User: The target is a YtkA-like domain-containing protein from a SAR86 cluster bacterium: MKTFFALSLLLAICSANAADVRMPDLSGVTDKGLKIEIYSELSPISINQIHSWHIRVLNGNEESLELELLQVFGGMPEHDHGLPTQPEVTTRLDNGDYLLEGVRFHMQGHWQLQVEVQYAGVDDTAIIDFDLQ
The starting design is a 64-residue minibinder: QDLERRLARLRQKMRIRFNYYFYQGGKEEALRKLRARLRRMWDRFSPEERAEYLRTLREFAAAQ

Backbone model:
């Protein structure tokens, strides 16, 4: 019985971690295969509220990628509209996610986000389509 | 075929970026931003991408 307590402790840690797993609010893949996950501080995302996103950028090994640049553009293709604000990455969080501040959507409907990243002199892009209600 | 997909993707990226800057500051600002990006990206673009970018810029400049 003396070795079973270590297994119990590991299971308790795993259970706590599993209970805290959150699905991203938006996700996509870049042209070069990076995974983009967006965790919104305003969840669900709604119009006319300025808020922030935590943007996770992962390589093929699920490792957080250090970026030289991360920019987000957005628009509504059916309306020739852009974002009403200029969201900006202000910092990289302790977990490796990028804090994008100043997000606001002003209209419901179909949006396209263009996430542009630069790393090791390489430019890469994801386009994420979603419907905002 | 791969070339056609890359050029279509390039036009799509240009449209999103153009609409973003257009909404912020109007047509002249958006065109200025796209021209500046072409200058920064020139050596990274293929000859086909350069030509498509310039063609698409002319289309944006001529559109209402």
């Amino acid at each position: 019985m003396k070795t079973f307590f270590a297994l119990s402790l590991l299971l308790a840690i795993c259970s706590a971690n599993a209970a805290d797993v959150r699905m991203p609010d938006l996700s996509g893949v870049t042209d070069k295969g990076l995974k983009i996950e967006i965790y919104s501080e305003l969840s669900p995302i709604s119009i006319n509220q300025i808020h922030s996103w935590h943007i996770r950028v992962l390589n093929g090994n699920e490792e957080s990628l250090e970026l030289e640049l991360l920019q987000v553009f957005g628009g509504m293709p059916e309306h020739d509209h852009g974002l009403p604000t200029q969201p900006e990455v202000t910092t990289r969080l302790d977990n490796g996610d990028y804090l994008l501040e100043g997000v606001r959507f002003h209209m419901q409907g179909h949006w396209q986000l263009q996430v542009e990243v630069q790393y090791a002199g390489v430019d890469d892009t994801a386009i994420i389509d979603f419907d905002l209600q | 075929q791969d070339l056609e997909r890359r050029l279509a993707r390039l036009r799509q990226k240009m449209r999103i970026r153009f609409n973003y800057y257009f909404y912020q500051g109007g047509k002249e600002e958006a065109l200025r931003k796209l021209r500046a990006r072409l200058r920064r990206m020139w050596d990274r673009f293929s000859p086909e991408e350069r030509a498509e970018y310039l063609r698409t810029l002319r289309e944006f400049a001529a559109a209402q």
Where does it sit?

Model: It lies across target strands and neighboring loops. The binder's first helix covers F73, G74, Q112 and Q114 and reaches the stretch from D80 to Q86, while its second helix meets the acidic E116 and D123. All structures and outcomes here are computed predictions, not laboratory measurements.

User: Taking the best design so far as the template, what do I16A and R17A do to the binder?

Model: The mutant scores far below the template and has no reliable pose. In the first helix, I16 lies against target F73, G74, Q112, Q114 and I127, while R17 touches F73 and pairs with E116. Two alanines probably leave too little to fill this surface.

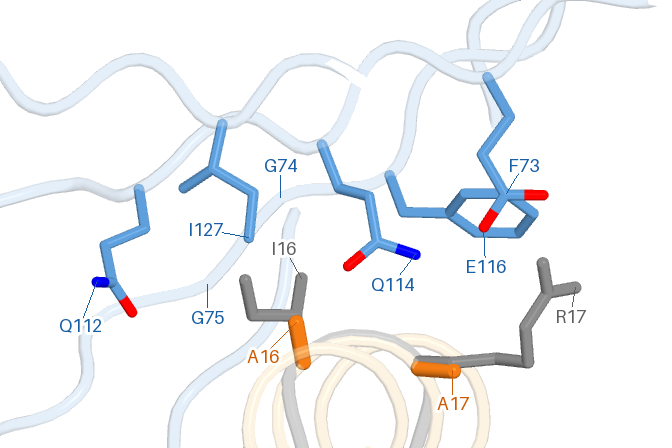
I16A and R17A overlaid on the template's pose near target F73, Q114 and E116, with old side chains gray, new ones orange and target residues blue. Here and below, any dashes link polar atoms that lie close in one sampled model; a bond that most other predictions lack is treated as absent in the text.

User: What about K13M with K27R?

Model: Predicted affinity is lower. M13 keeps the packing on target Q114 and T125 but, being neutral, loses the salt bridge to D31. That loss is not necessarily the cause, although position 27, in the second helix, makes no lasting target contact either way.

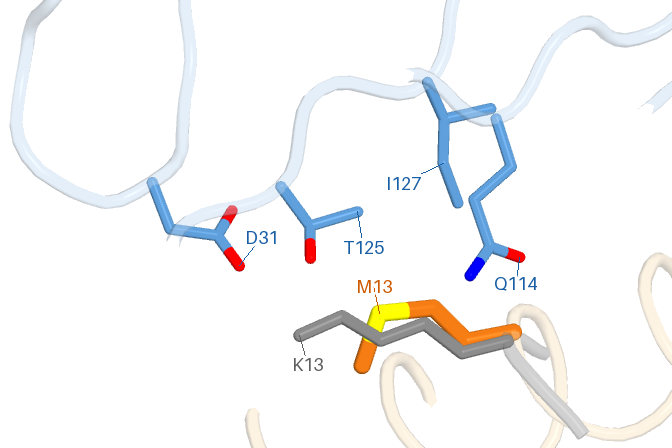
K13M beside target D31, Q114 and T125.

User: And K13I with I16V?

Model: This mutant is superior by the score and becomes the template. I13 rests on target I127 and hydrogen-bonds to Q114 through its backbone. The smaller V16 trades F73 and I127 for G75 and P77. The helix seems to settle differently, and the lysine's bridge to D31 is dispensable in this combination.

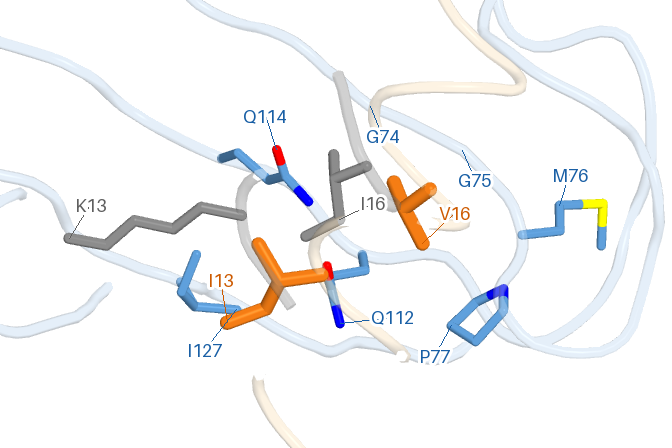
I16V and K13I with target G74, P77, Q114 and I127.

User: How do V16N and Y23L fare?

Model: Predicted affinity is higher, so both carry forward. N16 stays on target G74 and adds hydrogen bonds to Q112 and Q114, amide meeting amide. At the end of the first helix, L23 touches P84, T85 and Q86, where tyrosine reaches only P84 in the outgoing template. Either mutation could account for the gain.

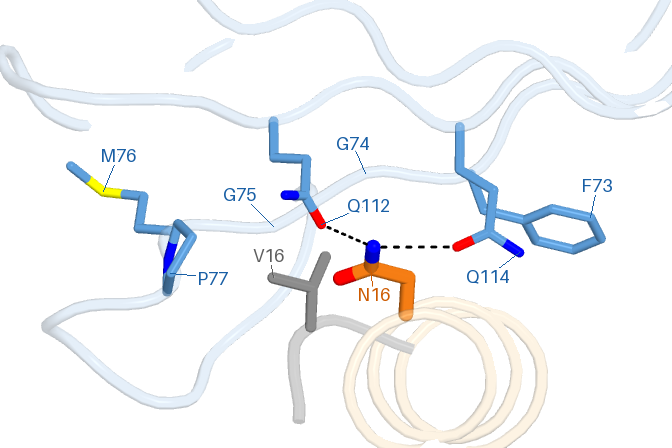
V16N near target G74, Q112 and Q114.

User: What happens with Q24H and R37L?

Model: The mutant is far inferior by the score. In the binder's loop, H24 packs against target Q86, which Q24 only grazes. In the second helix, however, L37 gives up the salt bridges to E116 and D123 and gains no stable contact. Removing a positive charge from this acidic patch is the likelier cause.

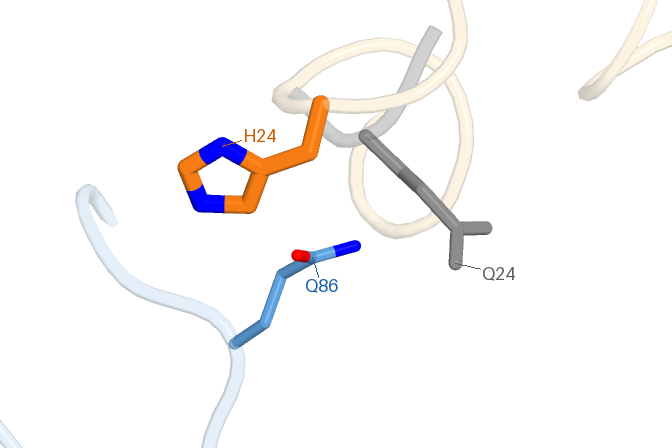
Q24H beside target Q86.

User: What do R15K and Y20T give?

Model: Predicted affinity is much lower, and the placement becomes uncertain. In the template's first helix, R15 pairs with target D80, while Y20 lies on F73 and Q86 and hydrogen-bonds to Q86 and the P87 backbone. Lysine keeps the charge, but threonine lacks the ring and its reach, making Y20T the stronger suspect.

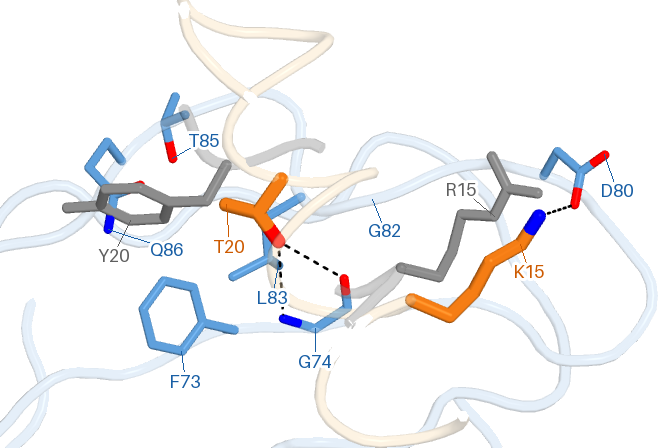
Y20T and R15K near target F73, D80 and Q86.

User: How about I13F with Y20F?

Model: It scores far below the template, without a dependable pose. F20 keeps the ring but lacks the hydroxyl that presumably bonds to the backbone of target P87. F13 puts a bulkier group where isoleucine fits against Q114 and I127. The lost bond or crowding could be responsible.

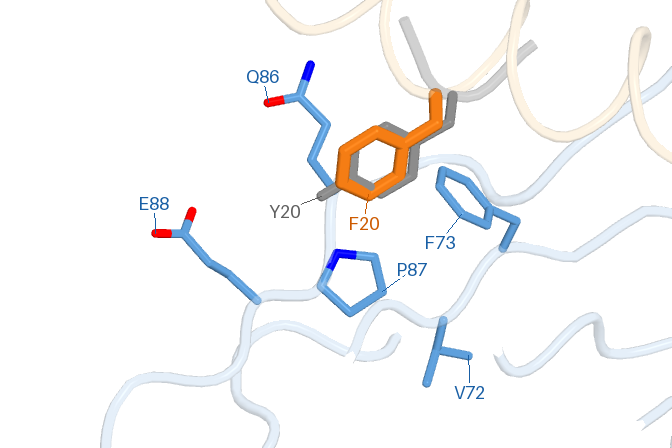
Y20F near target F73, Q86 and P87.

User: And Q12W with Q24N?

Model: By the score it is far inferior, and no pose is convincing. Binder Q12, in the first helix, rests on target P77, where tryptophan may be too large. Q24 only brushes Q86, so its contacts offer little reason for asparagine to matter.

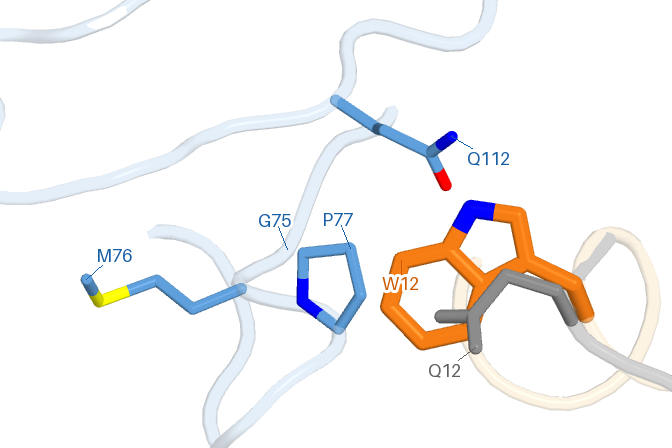
Q12W beside target P77 and Q112.

User: What comes of R17K and M41F?

Model: Predicted affinity is far lower. K17 keeps target F73 and adds a salt bridge to E116, and F41, in the second helix, touches D123 as methionine does. Elsewhere, binder R40 and R44 lose their bridges to D123, and I13 loses its backbone bond to Q114. The rigid ring may disturb the fit, though its effect is not isolated.

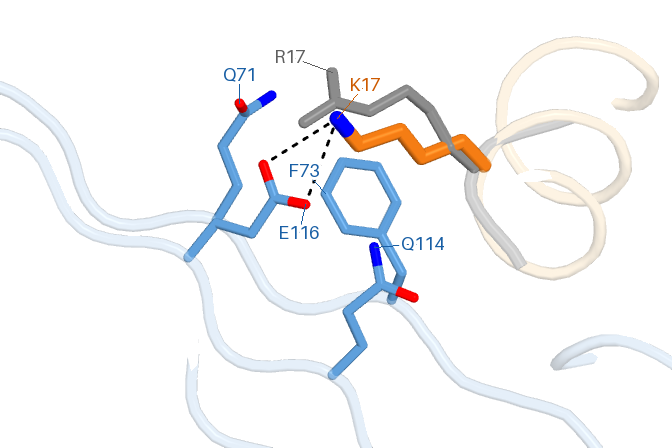
R17K near target F73 and E116.

User: What about N19D with R44E?

Model: The mutant scores below the template. D19, in the first helix, gains a hydrogen bond to the backbone of target G82 but loses contact with H81. E44, in the second, exchanges a bridge to D123 and a bond to the G121 backbone for a bridge to K32. Added negative charge plausibly suits this acidic site poorly.

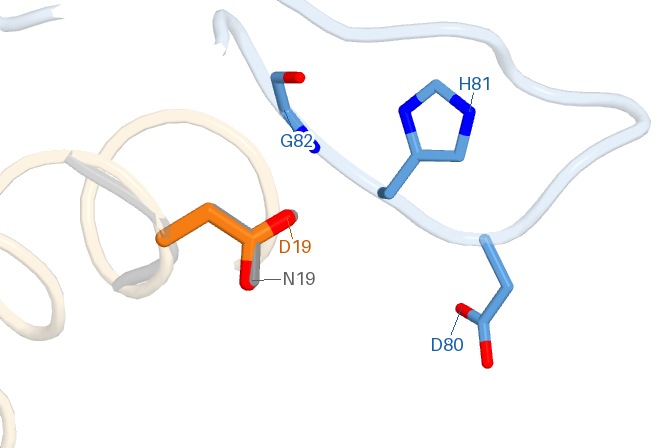
N19D beside target D80, H81 and G82.

User: How do R17F and Q24E turn out?

Model: Predicted affinity is much lower, with no trustworthy pose. Binder R17 lies on target F73, and although phenylalanine could in principle stack there, it removes a positive charge near E116. E24 adds a negative one near Q86. Without a pose, any explanation is tentative.

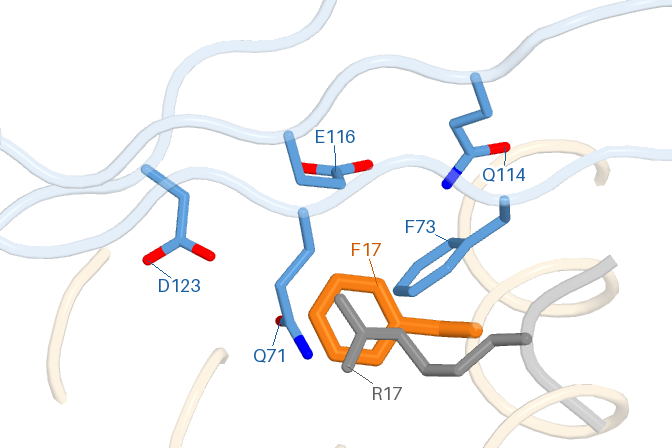
R17F near target F73, E116 and D123.

User: And R17S with M41F?

Model: This is far inferior by the score. S17 still touches target F73 and F41 still touches D123, but binder I13 again loses its backbone bond to Q114. Both mutants containing M41F share that loss, yet both also replace R17, so the cause remains unresolved.

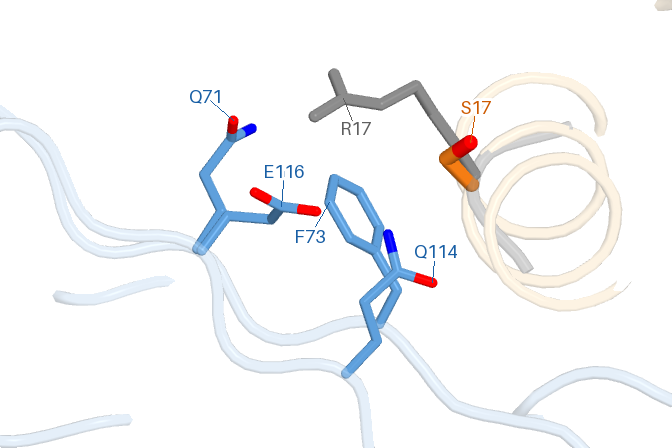
R17S near target F73, Q114 and E116.

User: What do N16H and Y20N do?

Model: The mutant falls far below the template in score, and its placement is unreliable. Histidine may not reproduce the bonds from N16 to target Q112 and Q114, while N20 lacks the ring that covers F73. Every mutant replacing Y20 has lost its pose, suggesting that this tyrosine is an anchor.

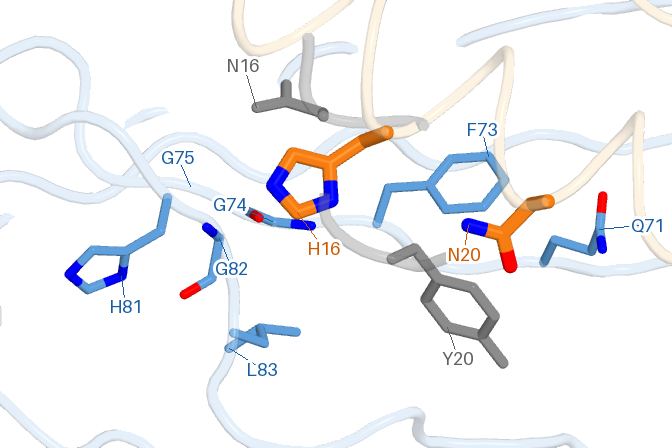
N16H and Y20N near target F73, G74 and G82.

User: How about N16Y with Q24Y?

Model: It scores above the template and takes its place. Y16 spreads over target G74, G75, Q112 and Q114, keeping a hydrogen bond to Q112 but not to Q114. Glycines have no side chains, which probably leaves room for the flat ring. Y24 packs on Q86, which glutamine hardly reaches, and binder R40 gains contact with Q118. The two tyrosines' contributions cannot be separated.

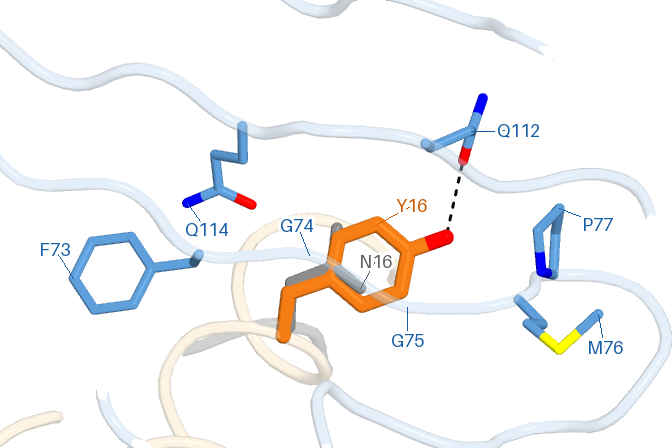
N16Y beside target G74, G75, Q112 and Q114.

User: What happens with R9I and L23I?

Model: Predicted affinity is far lower, and the pose is uncertain. Isoleucine cannot keep the salt bridge from R9, early in the first helix, to target D31. At position 23, branching closer to the backbone may spoil leucine's fit on P84 and T85.

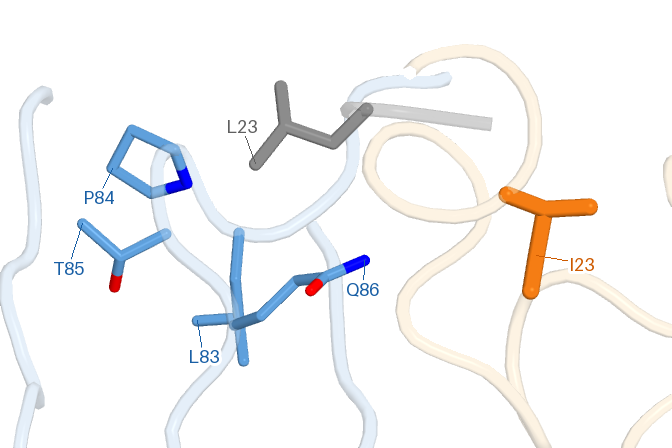
L23I overlaid on the template's pose near target P84 and T85.

User: And R15H with Y16K?

Model: The mutant is much inferior by the score and lacks a credible pose. Histidine is shorter than arginine and mostly neutral, so the bridge to target D80 probably goes. K16 replaces the ring over G74 and G75 with a flexible, charged chain.

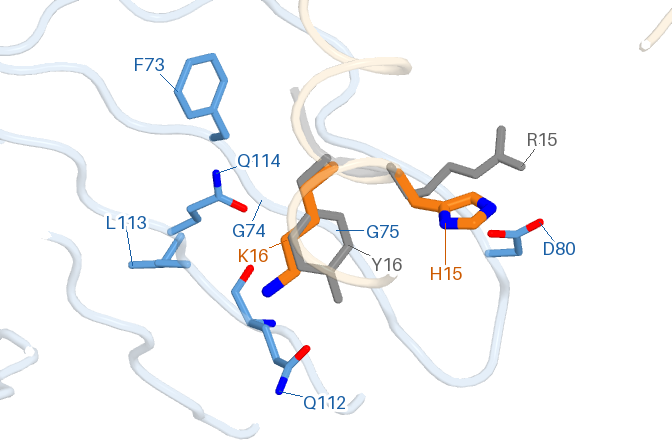
Y16K and R15H overlaid on the template's pose near target G74, G75, D80 and Q112.

User: Which design is best overall?

Model: The one carrying K13I, I16Y, Y23L and Q24Y relative to the start. Its predicted affinity is far higher than the starting design's, and its interface is modelled with confidence.

Its sequence is: QDLERRLARLRQIMRYRFNYYFLYGGKEEALRKLRARLRRMWDRFSPEERAEYLRTLREFAAAQ

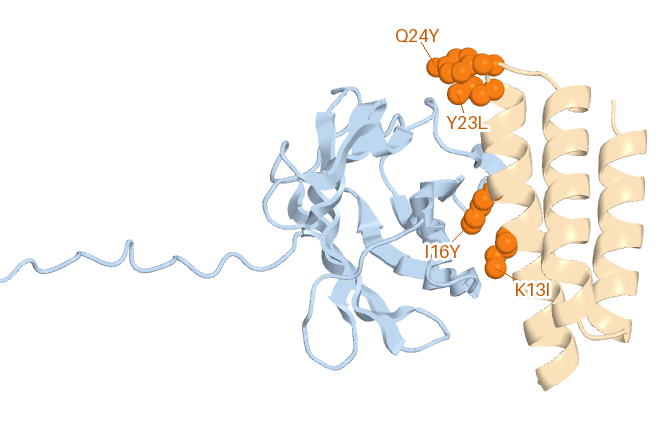
The whole final complex, with the target pale blue, the binder pale orange and side chains that differ from the start as orange spheres.

User: What does this target want from a binder?

Model: The predictions favor a center of aromatic and compact hydrophobic side chains, ringed by arginines. Every mutant changes two positions, so individual preferences are inferences.

In the center, binder Y20 supplies a ring for target F73 and a hydrogen bond to the P87 backbone, with R17 and Y21 also on F73. Position 16 does well with neutral side chains that cover G74 and bond to Q112, such as asparagine or tyrosine. I13 suits Q114, while L23 and Y24 cover the loop from P84 to Q86.

Around the edge, the predictions favor positive charge facing the target's acids: binder R9 for D31, R15 for D80, R37 for E116 and D123, and R40 for D123.

They argue against replacing Y20 or R17, removing those edge charges, or adding acidic residues. Larger rings at 12, 13 and 41, and alanine, histidine or lysine at 16, appear only in mutants with much lower predicted affinity.